Client: The target is an ArsR family transcriptional regulator from Micromonosporaceae: MTIPVVASRADVQVAARLFHGLAEPTRLALLTVLLDGERTVTELVRAVGASQSGVSGHLACLRSCGLVTSSPGPGRSVRYRLASTSLHTLLRAAEELLADGGHPVTLCAEQGSQYL

The starting minibinder is: HNEDELVEILEEIFDILAEIFDILAELEQEVKEYIKERGLKGDEVAERILDRIGEAFDELMIAFAIFMDIVDEYLSEEEADEFRERLMDYFNRQ

Predicted structure:
């Protein structure tokens, strides 16, 4: 063995995009609210206390990163949800990592099922 | 396929969508300021106006989603990532 294996640049860029999507406090807060189920933009605005334009913009970012999807809601509203239950696992791993470093936080209300 | 022309067209479309977003965000702010100045928080008509502005944002976000789907379908991964970064940079400043 003479040369270490390095992840491809393309793979690293795809992964970096994911973390760039997560690296904003309002976007993280939105994801934590969505762990509890689908929400309209208005419900998300109320939950995180930000402007409509700000939340809408962050949701566009999250969608572009593949972290959320949307579907029609009541009237003309749009409902957003997590794109994958893997986000629960990722956020729990982040909690564990932070706790190991001495910074315990709560991102997921409970262990367990994606069913909320 | 003439990718330089396609990228240029998509850049123009992105700029149009962003301009519409800016106008709508300014409208939202002006309406909220008017509601605050007049003591209308919770007023039924004022809330309906804010709800309609919210619906307009929802429609615009559908347009951004369609735009990114087209970018992902027709451009290389490198070019699509550049549009994704542009979208992230734009909305991080909002």
């Amino acid at each position: 063995m003479t040369i270490p294996v390095v992840a491809s640049r393309a793979d690293v860029q795809v992964a970096a995009r994911l973390f760039h999507g997560l690296a904003e406090p309002t976007r993280l807060a939105l994801l934590t609210v969505l762990l509890d189920g689908e929400r309209t933009v208005t419900e998300l605005v109320r939950a995180v206390g930000a402007s409509q334009s700000g939340v809408s913009g962050h949701l566009a970012c999250l969608r572009s990163c593949g972290l959320v999807t949307s579907s029609p809601g009541p009237g003309r509203s749009v409902r957003y949800r997590l794109a994958s239950t893997s986000l629960h696992t990722l956020l729990r791993a982040a909690e564990e990592l932070l706790a190991d470093g001495g910074h315990p936080v709560t991102l997921c209300a409970e262990q367990g099922s994606q069913y909320l | 396929h003439n990718e330089d022309e396609l990228v240029e067209i998509l850049e123009e479309i992105f700029d149009i969508l962003a301009e519409i977003f800016d106008i709508l965000a300014e409208l939202e702010q002006e309406v909220k300021e008017y509601i605050k100045e007049r003591g209308l928080k919770g007023d039924e008509v004022a809330e309906r106006i804010l709800d309609r502005i919210g619906e307009a944002f929802d429609e615009l976000m559908i347009a951004f989603a369609i735009f990114m789907d087209i970018v992902d379908e027709y451009l290389s991964e490198e070019e699509a990532d550049e549009f994704r970064e542009r979208l992230m940079d734009y909305f991080n400043r909002q």

Consultant: Every structure and binding effect here is computed, not measured.

Client: Choose one label for F21D, E28T and F91I together: beneficial, detrimental or neutral. F21 rests on the target's S53, E28 hydrogen-bonds to its Q52 and S53 backbone, and F91 covers its G57, A60 and C61.

Consultant: Strongly detrimental, by prediction. No reliable complex emerges, so no single change can be blamed. The starting design remains the incumbent, our best so far.

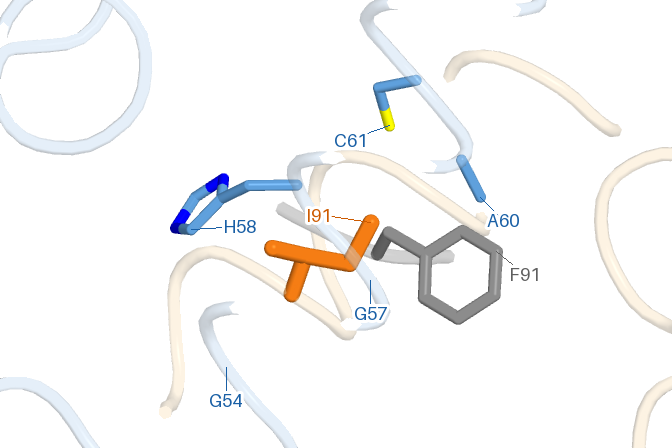
Binder change F91I by target G57, A60 and C61, with the old side chain gray, the new orange and target residues blue. Only one of the repeated predictions is pictured each time, with dashes for its possible hydrogen bonds; the text goes by what most predictions agree on, which may be fewer bonds.

Client: What happens to predicted affinity with E44P, M88I and N92D? E44 has no stable contact, M88 touches the target's H20, C61 and C65, and N92 hydrogen-bonds to its R27.

Consultant: Predicted affinity rises, making this mutant the incumbent. I88 additionally reaches the target's R17 and S64, while D92 forms a salt bridge with R27 and a hydrogen bond to H20. P44 makes no contact. Broader packing and charge pairing plausibly share the credit.

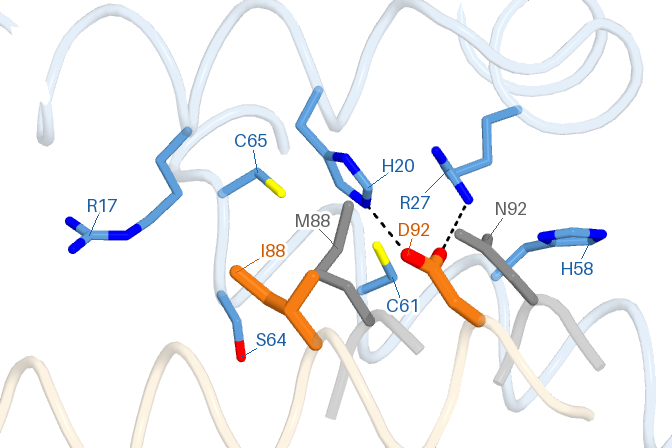
M88I and N92D near target H20, R27 and C61.

Client: Do G54A, F57L and M61L strengthen or weaken the modelled complex? G54 grazes the target's Q52, F57 lies against Q52 and S53, and M61 against S56.

Consultant: They strengthen it in the model, and all are carried forward. A54 now packs on Q52, L57 keeps its predecessor's partners, and L61 extends to the target's L59, A60 and Y80. Branched leucine may fit that nonpolar patch better, though its contribution isn't isolated.

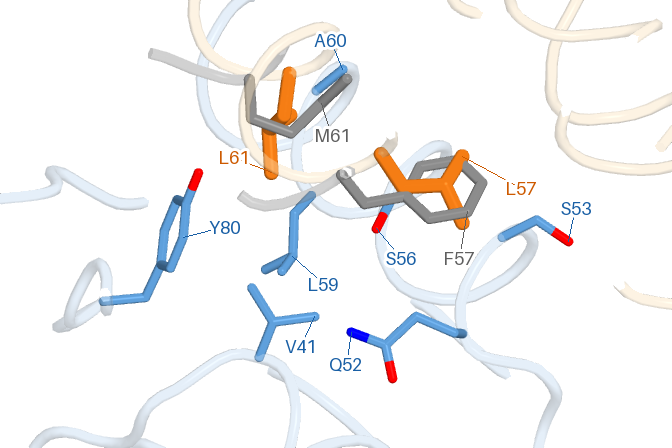
M61L and F57L near target Q52, S56, L59 and Y80.

Client: Is a mutant with E28A, L61A and F64V predicted to bind weaker than the incumbent, or stronger? E28 hydrogen-bonds to the target's Q52 and S53, L61 covers the Y80 patch, and F64 brushes A60.

Consultant: Much weaker, the prediction says. A28 and V64 lose contact, and A61 reaches only the target's S56. The shorter side chains probably sacrifice both hydrogen bonding and nonpolar burial.

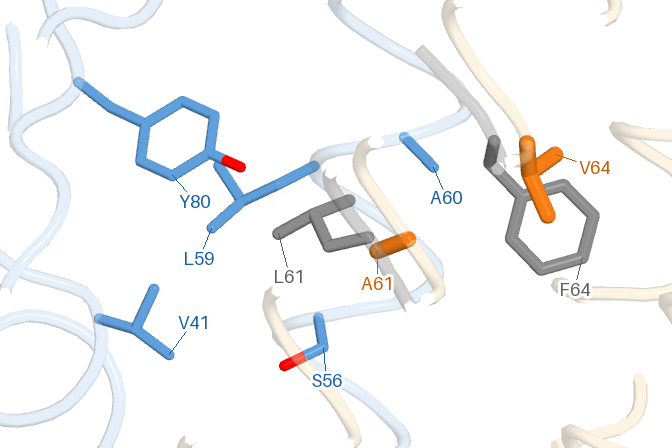
L61A and F64V near target S56, A60 and Y80.

Client: Explain what D69T does to computed binding. D69 forms a salt bridge with the target's R63.

Consultant: It impairs predicted binding. Uncharged T69 finds no partner, and the binder's M68 slips off the target's S64. As a lone change, it suggests the salt bridge matters.

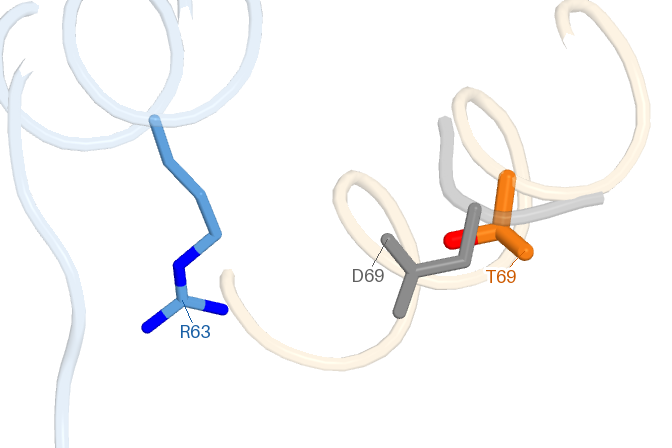
D69T beside target R63.

Client: Which label fits F91L? In the incumbent, F91 sits on the target's G57 and C61.

Consultant: Markedly detrimental, as computed. L91 keeps both partners and adds A60, but the binder's M68, D81 and R84 lose packing elsewhere. Leucine's shape may shift the fit; its own contacts don't explain the drop.

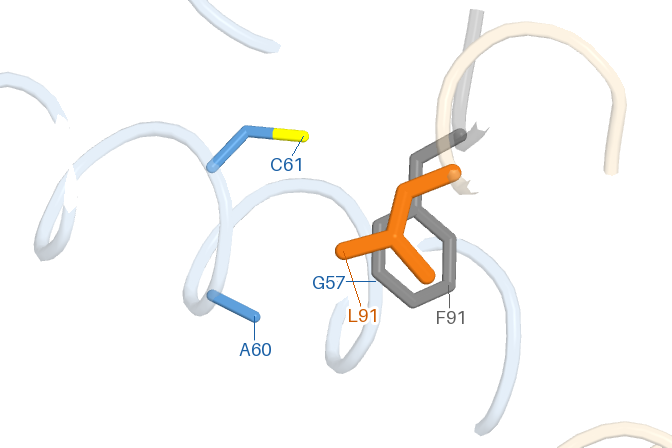
F91L beside target G57, A60 and C61.

Client: How does predicted affinity respond to E28T, L57Q and D58M? E28 and L57 both engage the target's Q52 and S53, while D58 skims V41 and Q52.

Consultant: Expected affinity falls sharply, with no dependable binding arrangement. Threonine may be too short for E28's hydrogen bonds, and glutamine too polar to replace L57, but the effects can't be separated.

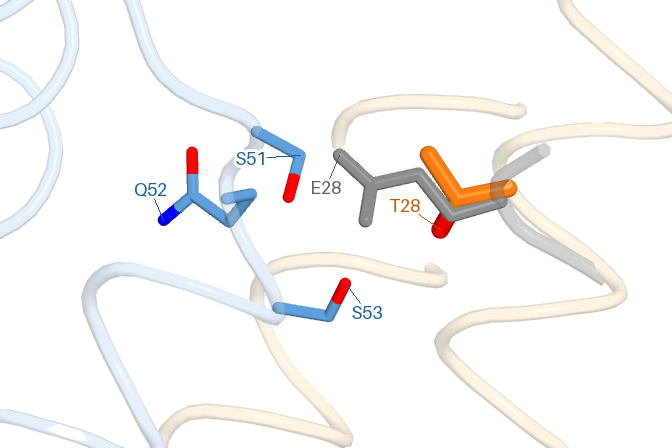
E28T by target S51, Q52 and S53, overlaid on the earlier design's pose.

Client: Are A54E, L57F and L61T expected to strengthen or weaken the complex? A54 touches the target's Q52, L57 its Q52 and S53, and L61 its S56, L59, A60 and Y80.

Consultant: They weaken the modelled complex greatly. E54 hydrogen-bonds to the target's T42, F57 adds S56, and T61 hydrogen-bonds to the S56 backbone. Yet T61 loses L59, and the binder's E28 loses its hydrogen bonds. The new contacts apparently can't compensate.

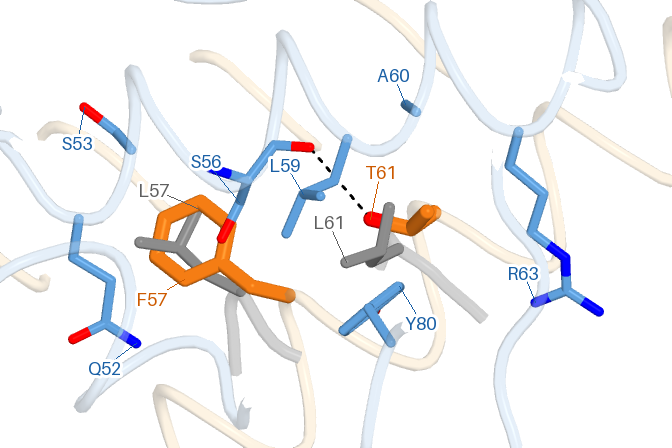
L61T and L57F near target S53, S56 and Y80.

Client: Is predicted binding weaker or stronger with L57F, L61Q and A65S? L57 and L61 start from those same contacts, and A65 leans on the target's R63.

Consultant: Most likely far weaker, going by the prediction. F57 again adds the target's S56, Q61 hydrogen-bonds to Y80, and S65 to R63, but Q61 abandons S56 and L59. This patch seems to favor leucine's packing over polar bonds.

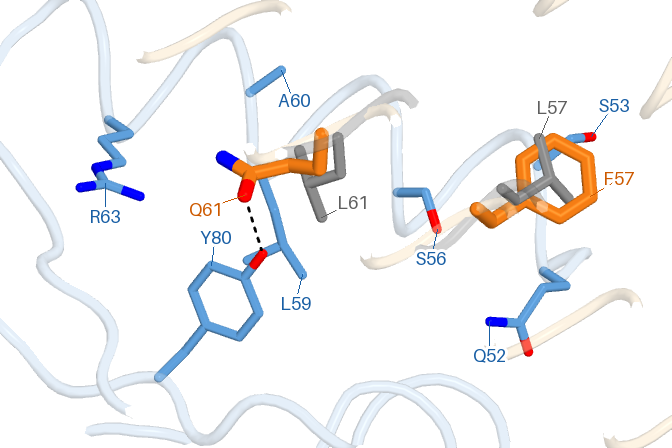
L61Q and L57F near target S56, L59 and Y80.

Client: Explain the effect of D69E, R84L and D92N. D69 pairs with the target's R63, D92 with its R27, and R84 contacts S64 and C65, hydrogen-bonding to the S64 backbone.

Consultant: They impair computed binding. E69 misses R63 despite keeping its charge, so length probably matters. L84 retains only packing on S64, and N92 trades the salt bridge for a hydrogen bond. Any of these could contribute.

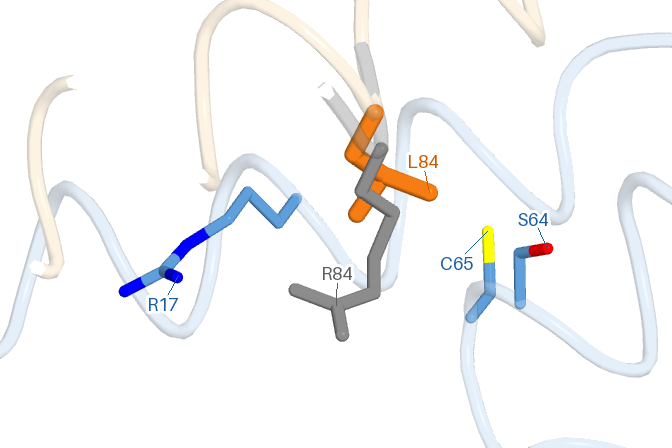
R84L near target R17, S64 and C65.

Client: What label does F91I get on its own? F91 still sits on the target's G57 and C61.

Consultant: Beneficial, by prediction, so this becomes the incumbent. I91 keeps both and adds the target's H58, while the binder's L87 gains C61 and I88 releases C65. Since leucine fared badly, isoleucine's branch near the backbone seems to suit this spot. The first mutant's trouble probably came from F21D or E28T.

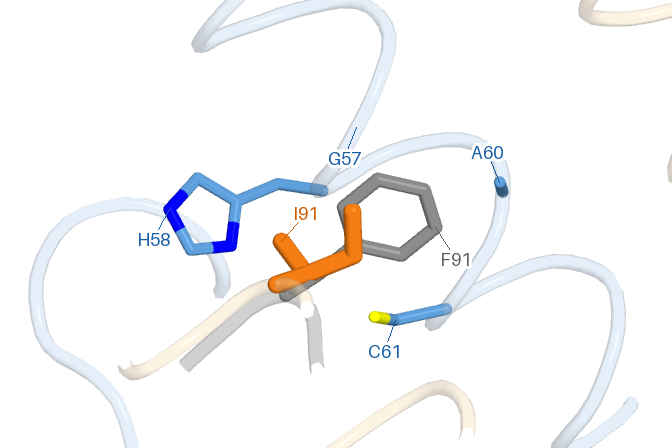
F91I beside target G57, H58 and C61.

Client: What happens to computed affinity with E85D? E85 packs against the target's H20 and hydrogen-bonds to it.

Consultant: Predicted affinity holds steady, and E85 stays. The shorter D85 only grazes the target's R17 and H20, so that hydrogen bond looks dispensable.

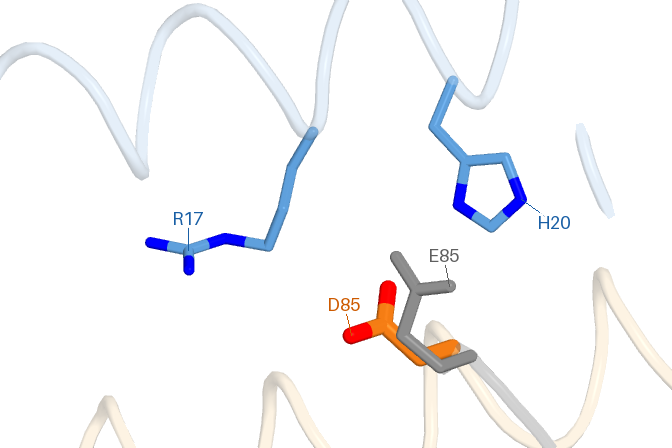
E85D near target R17 and H20.

Client: Does K36R strengthen or weaken the predicted complex? K36 has no lasting target contact.

Consultant: It does neither in the model, and isn't kept. R36 also stays clear. The binder's E77 loses its salt bridge to the target's R17, apparently at little cost.

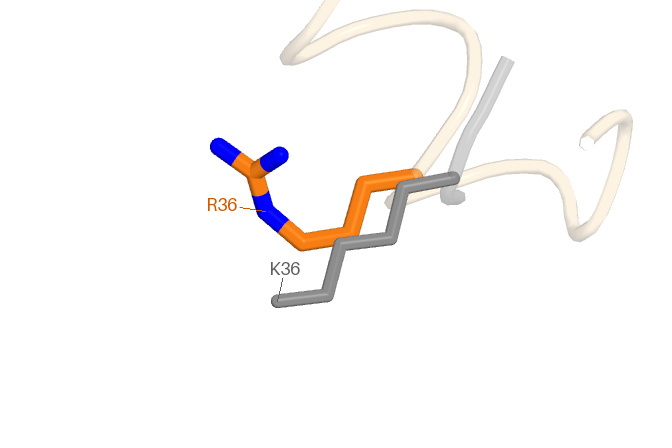
K36R, with no target residue close enough to draw.

Client: Is the mutant with E28A, A65T and R84N predicted to bind weaker or stronger? E28 holds the target's Q52 and S53, A65 touches R63, and R84 contacts S64 and C65 near the like-charged R17.

Consultant: Far weaker is the expectation, with no trustworthy complex. Every mutant replacing E28 has fared badly, which suggests an anchor, although it never changes alone.

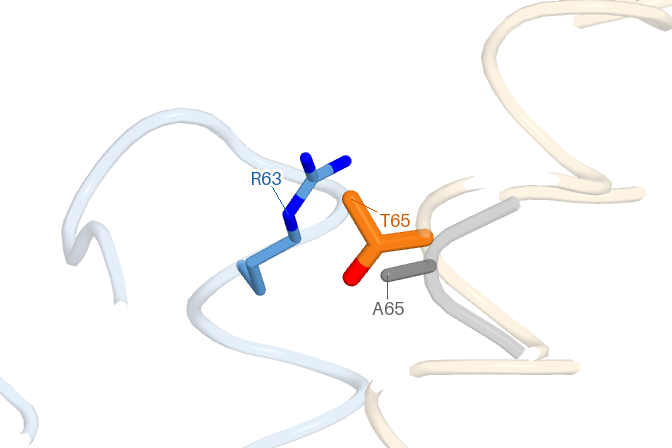
A65T by target R63, overlaid on the earlier design's pose.

Client: Explain what F21H, M68F and E85D do. F21 rests on the target's S53 and G57, M68 on S64, and E85 on H20.

Consultant: They leave predicted binding about unchanged, and the incumbent stands. H21 hydrogen-bonds to the S53 backbone, F68 keeps S64, and D85 pairs with the target's R17 as the binder's E77 lets go. These look like even trades.

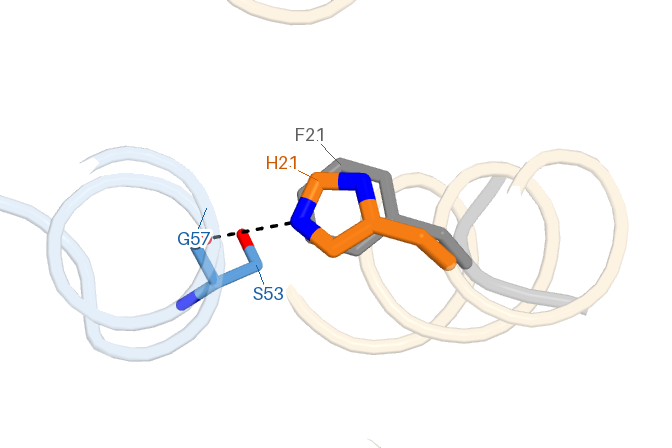
F21H beside target S53 and G57.

Client: Choose a label for L57Q, D69L and E77T. L57 lies along the target's Q52, S53 and S56, while D69 pairs with its R63 and E77 with its R17.

Consultant: Severely detrimental, as modelled; no convincing complex forms. Losing both acids and making position 57 polar may be too much, with D69's loss already costly alone.

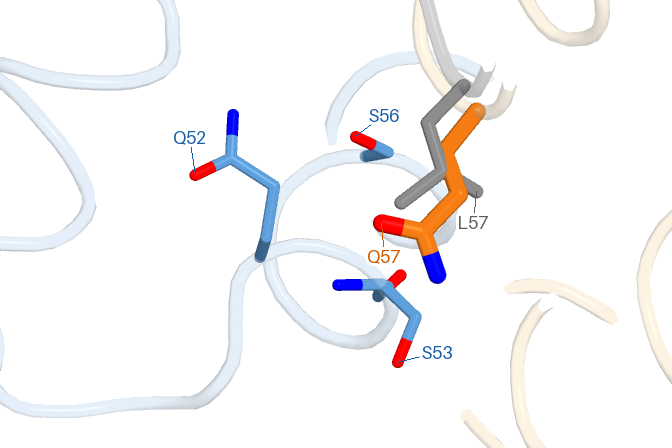
L57Q by target Q52, S53 and S56, overlaid on the earlier design's pose.

Client: What do F14L, F21H and M68F do to expected affinity? F14 has no persistent contact, F21 touches the target's S53 and G57, and M68 its S64.

Consultant: Computed affinity stays about level, so none is adopted. L14 stays clear, H21 hydrogen-bonds to the S53 backbone and packs on G57, and F68 retains S64. Positions 21 and 68 again seem tolerant of these rings.

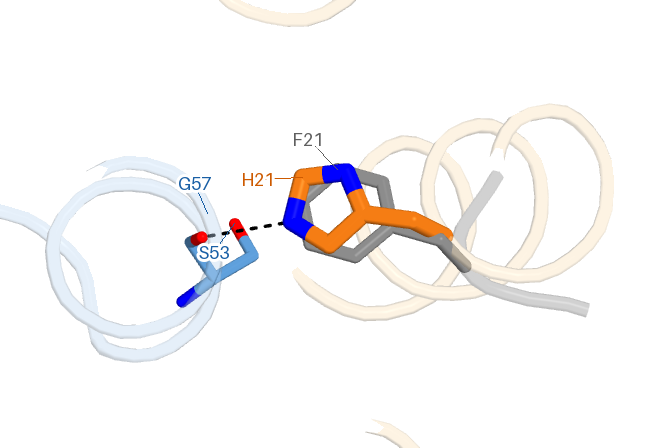
F21H near target S53 and G57.

Client: Do L27A, I49V and R52I strengthen or weaken the modelled complex? None of the old residues consistently touches the target.

Consultant: Neither, by prediction. The replacements make no contact either, which probably explains it, and the incumbent stays.

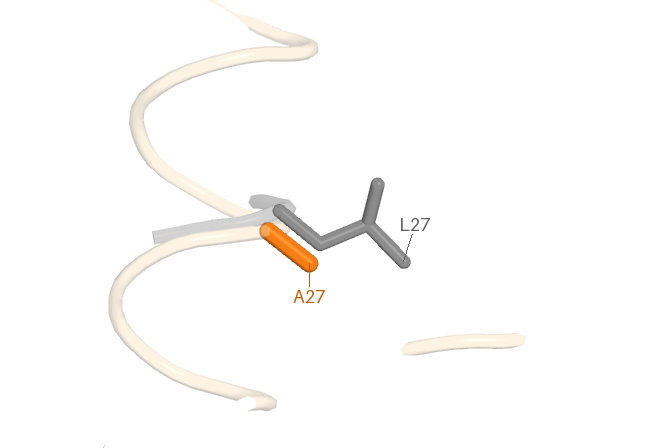
L27A, with no target residue near enough to show.

Client: Which design is best overall?

Consultant: The one carrying E44P, G54A, F57L, M61L, M88I, F91I and N92D, confidently modelled and predicted to bind far better than the start: HNEDELVEILEEIFDILAEIFDILAELEQEVKEYIKERGLKGDPVAERILDRIAEALDELLIAFAIFMDIVDEYLSEEEADEFRERLIDYIDRQ

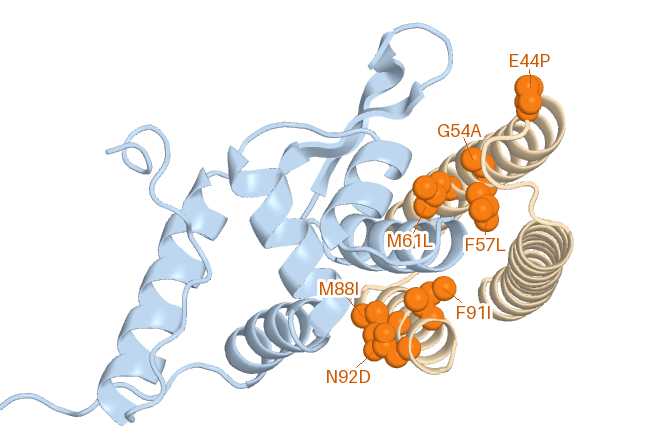
The final complex, with the target pale blue, the binder pale orange and changed side chains as orange spheres.

Client: What does this target want from a binder?

Consultant: The predictions favor well-fitted nonpolar side chains: L61 on the target's L59, A60 and Y80, A54 and L57 by its Q52, and I88 and I91 around its C61. Around these they favor E28 hydrogen-bonding to the target's Q52 and S53, R84 to its S64 backbone, and aspartates at 69 and 92 facing its R63 and R27. Single changes support only D69 and I91; the rest is inferred from combinations.

They disfavor leucine at 91, losing aspartate at 69, and combinations that replace E28, put glutamine at 57, or make 61 small or polar. Extra hydrogen bonds don't appear to repay lost packing, and the distant changes that leave the interface largely intact bring no predicted gain.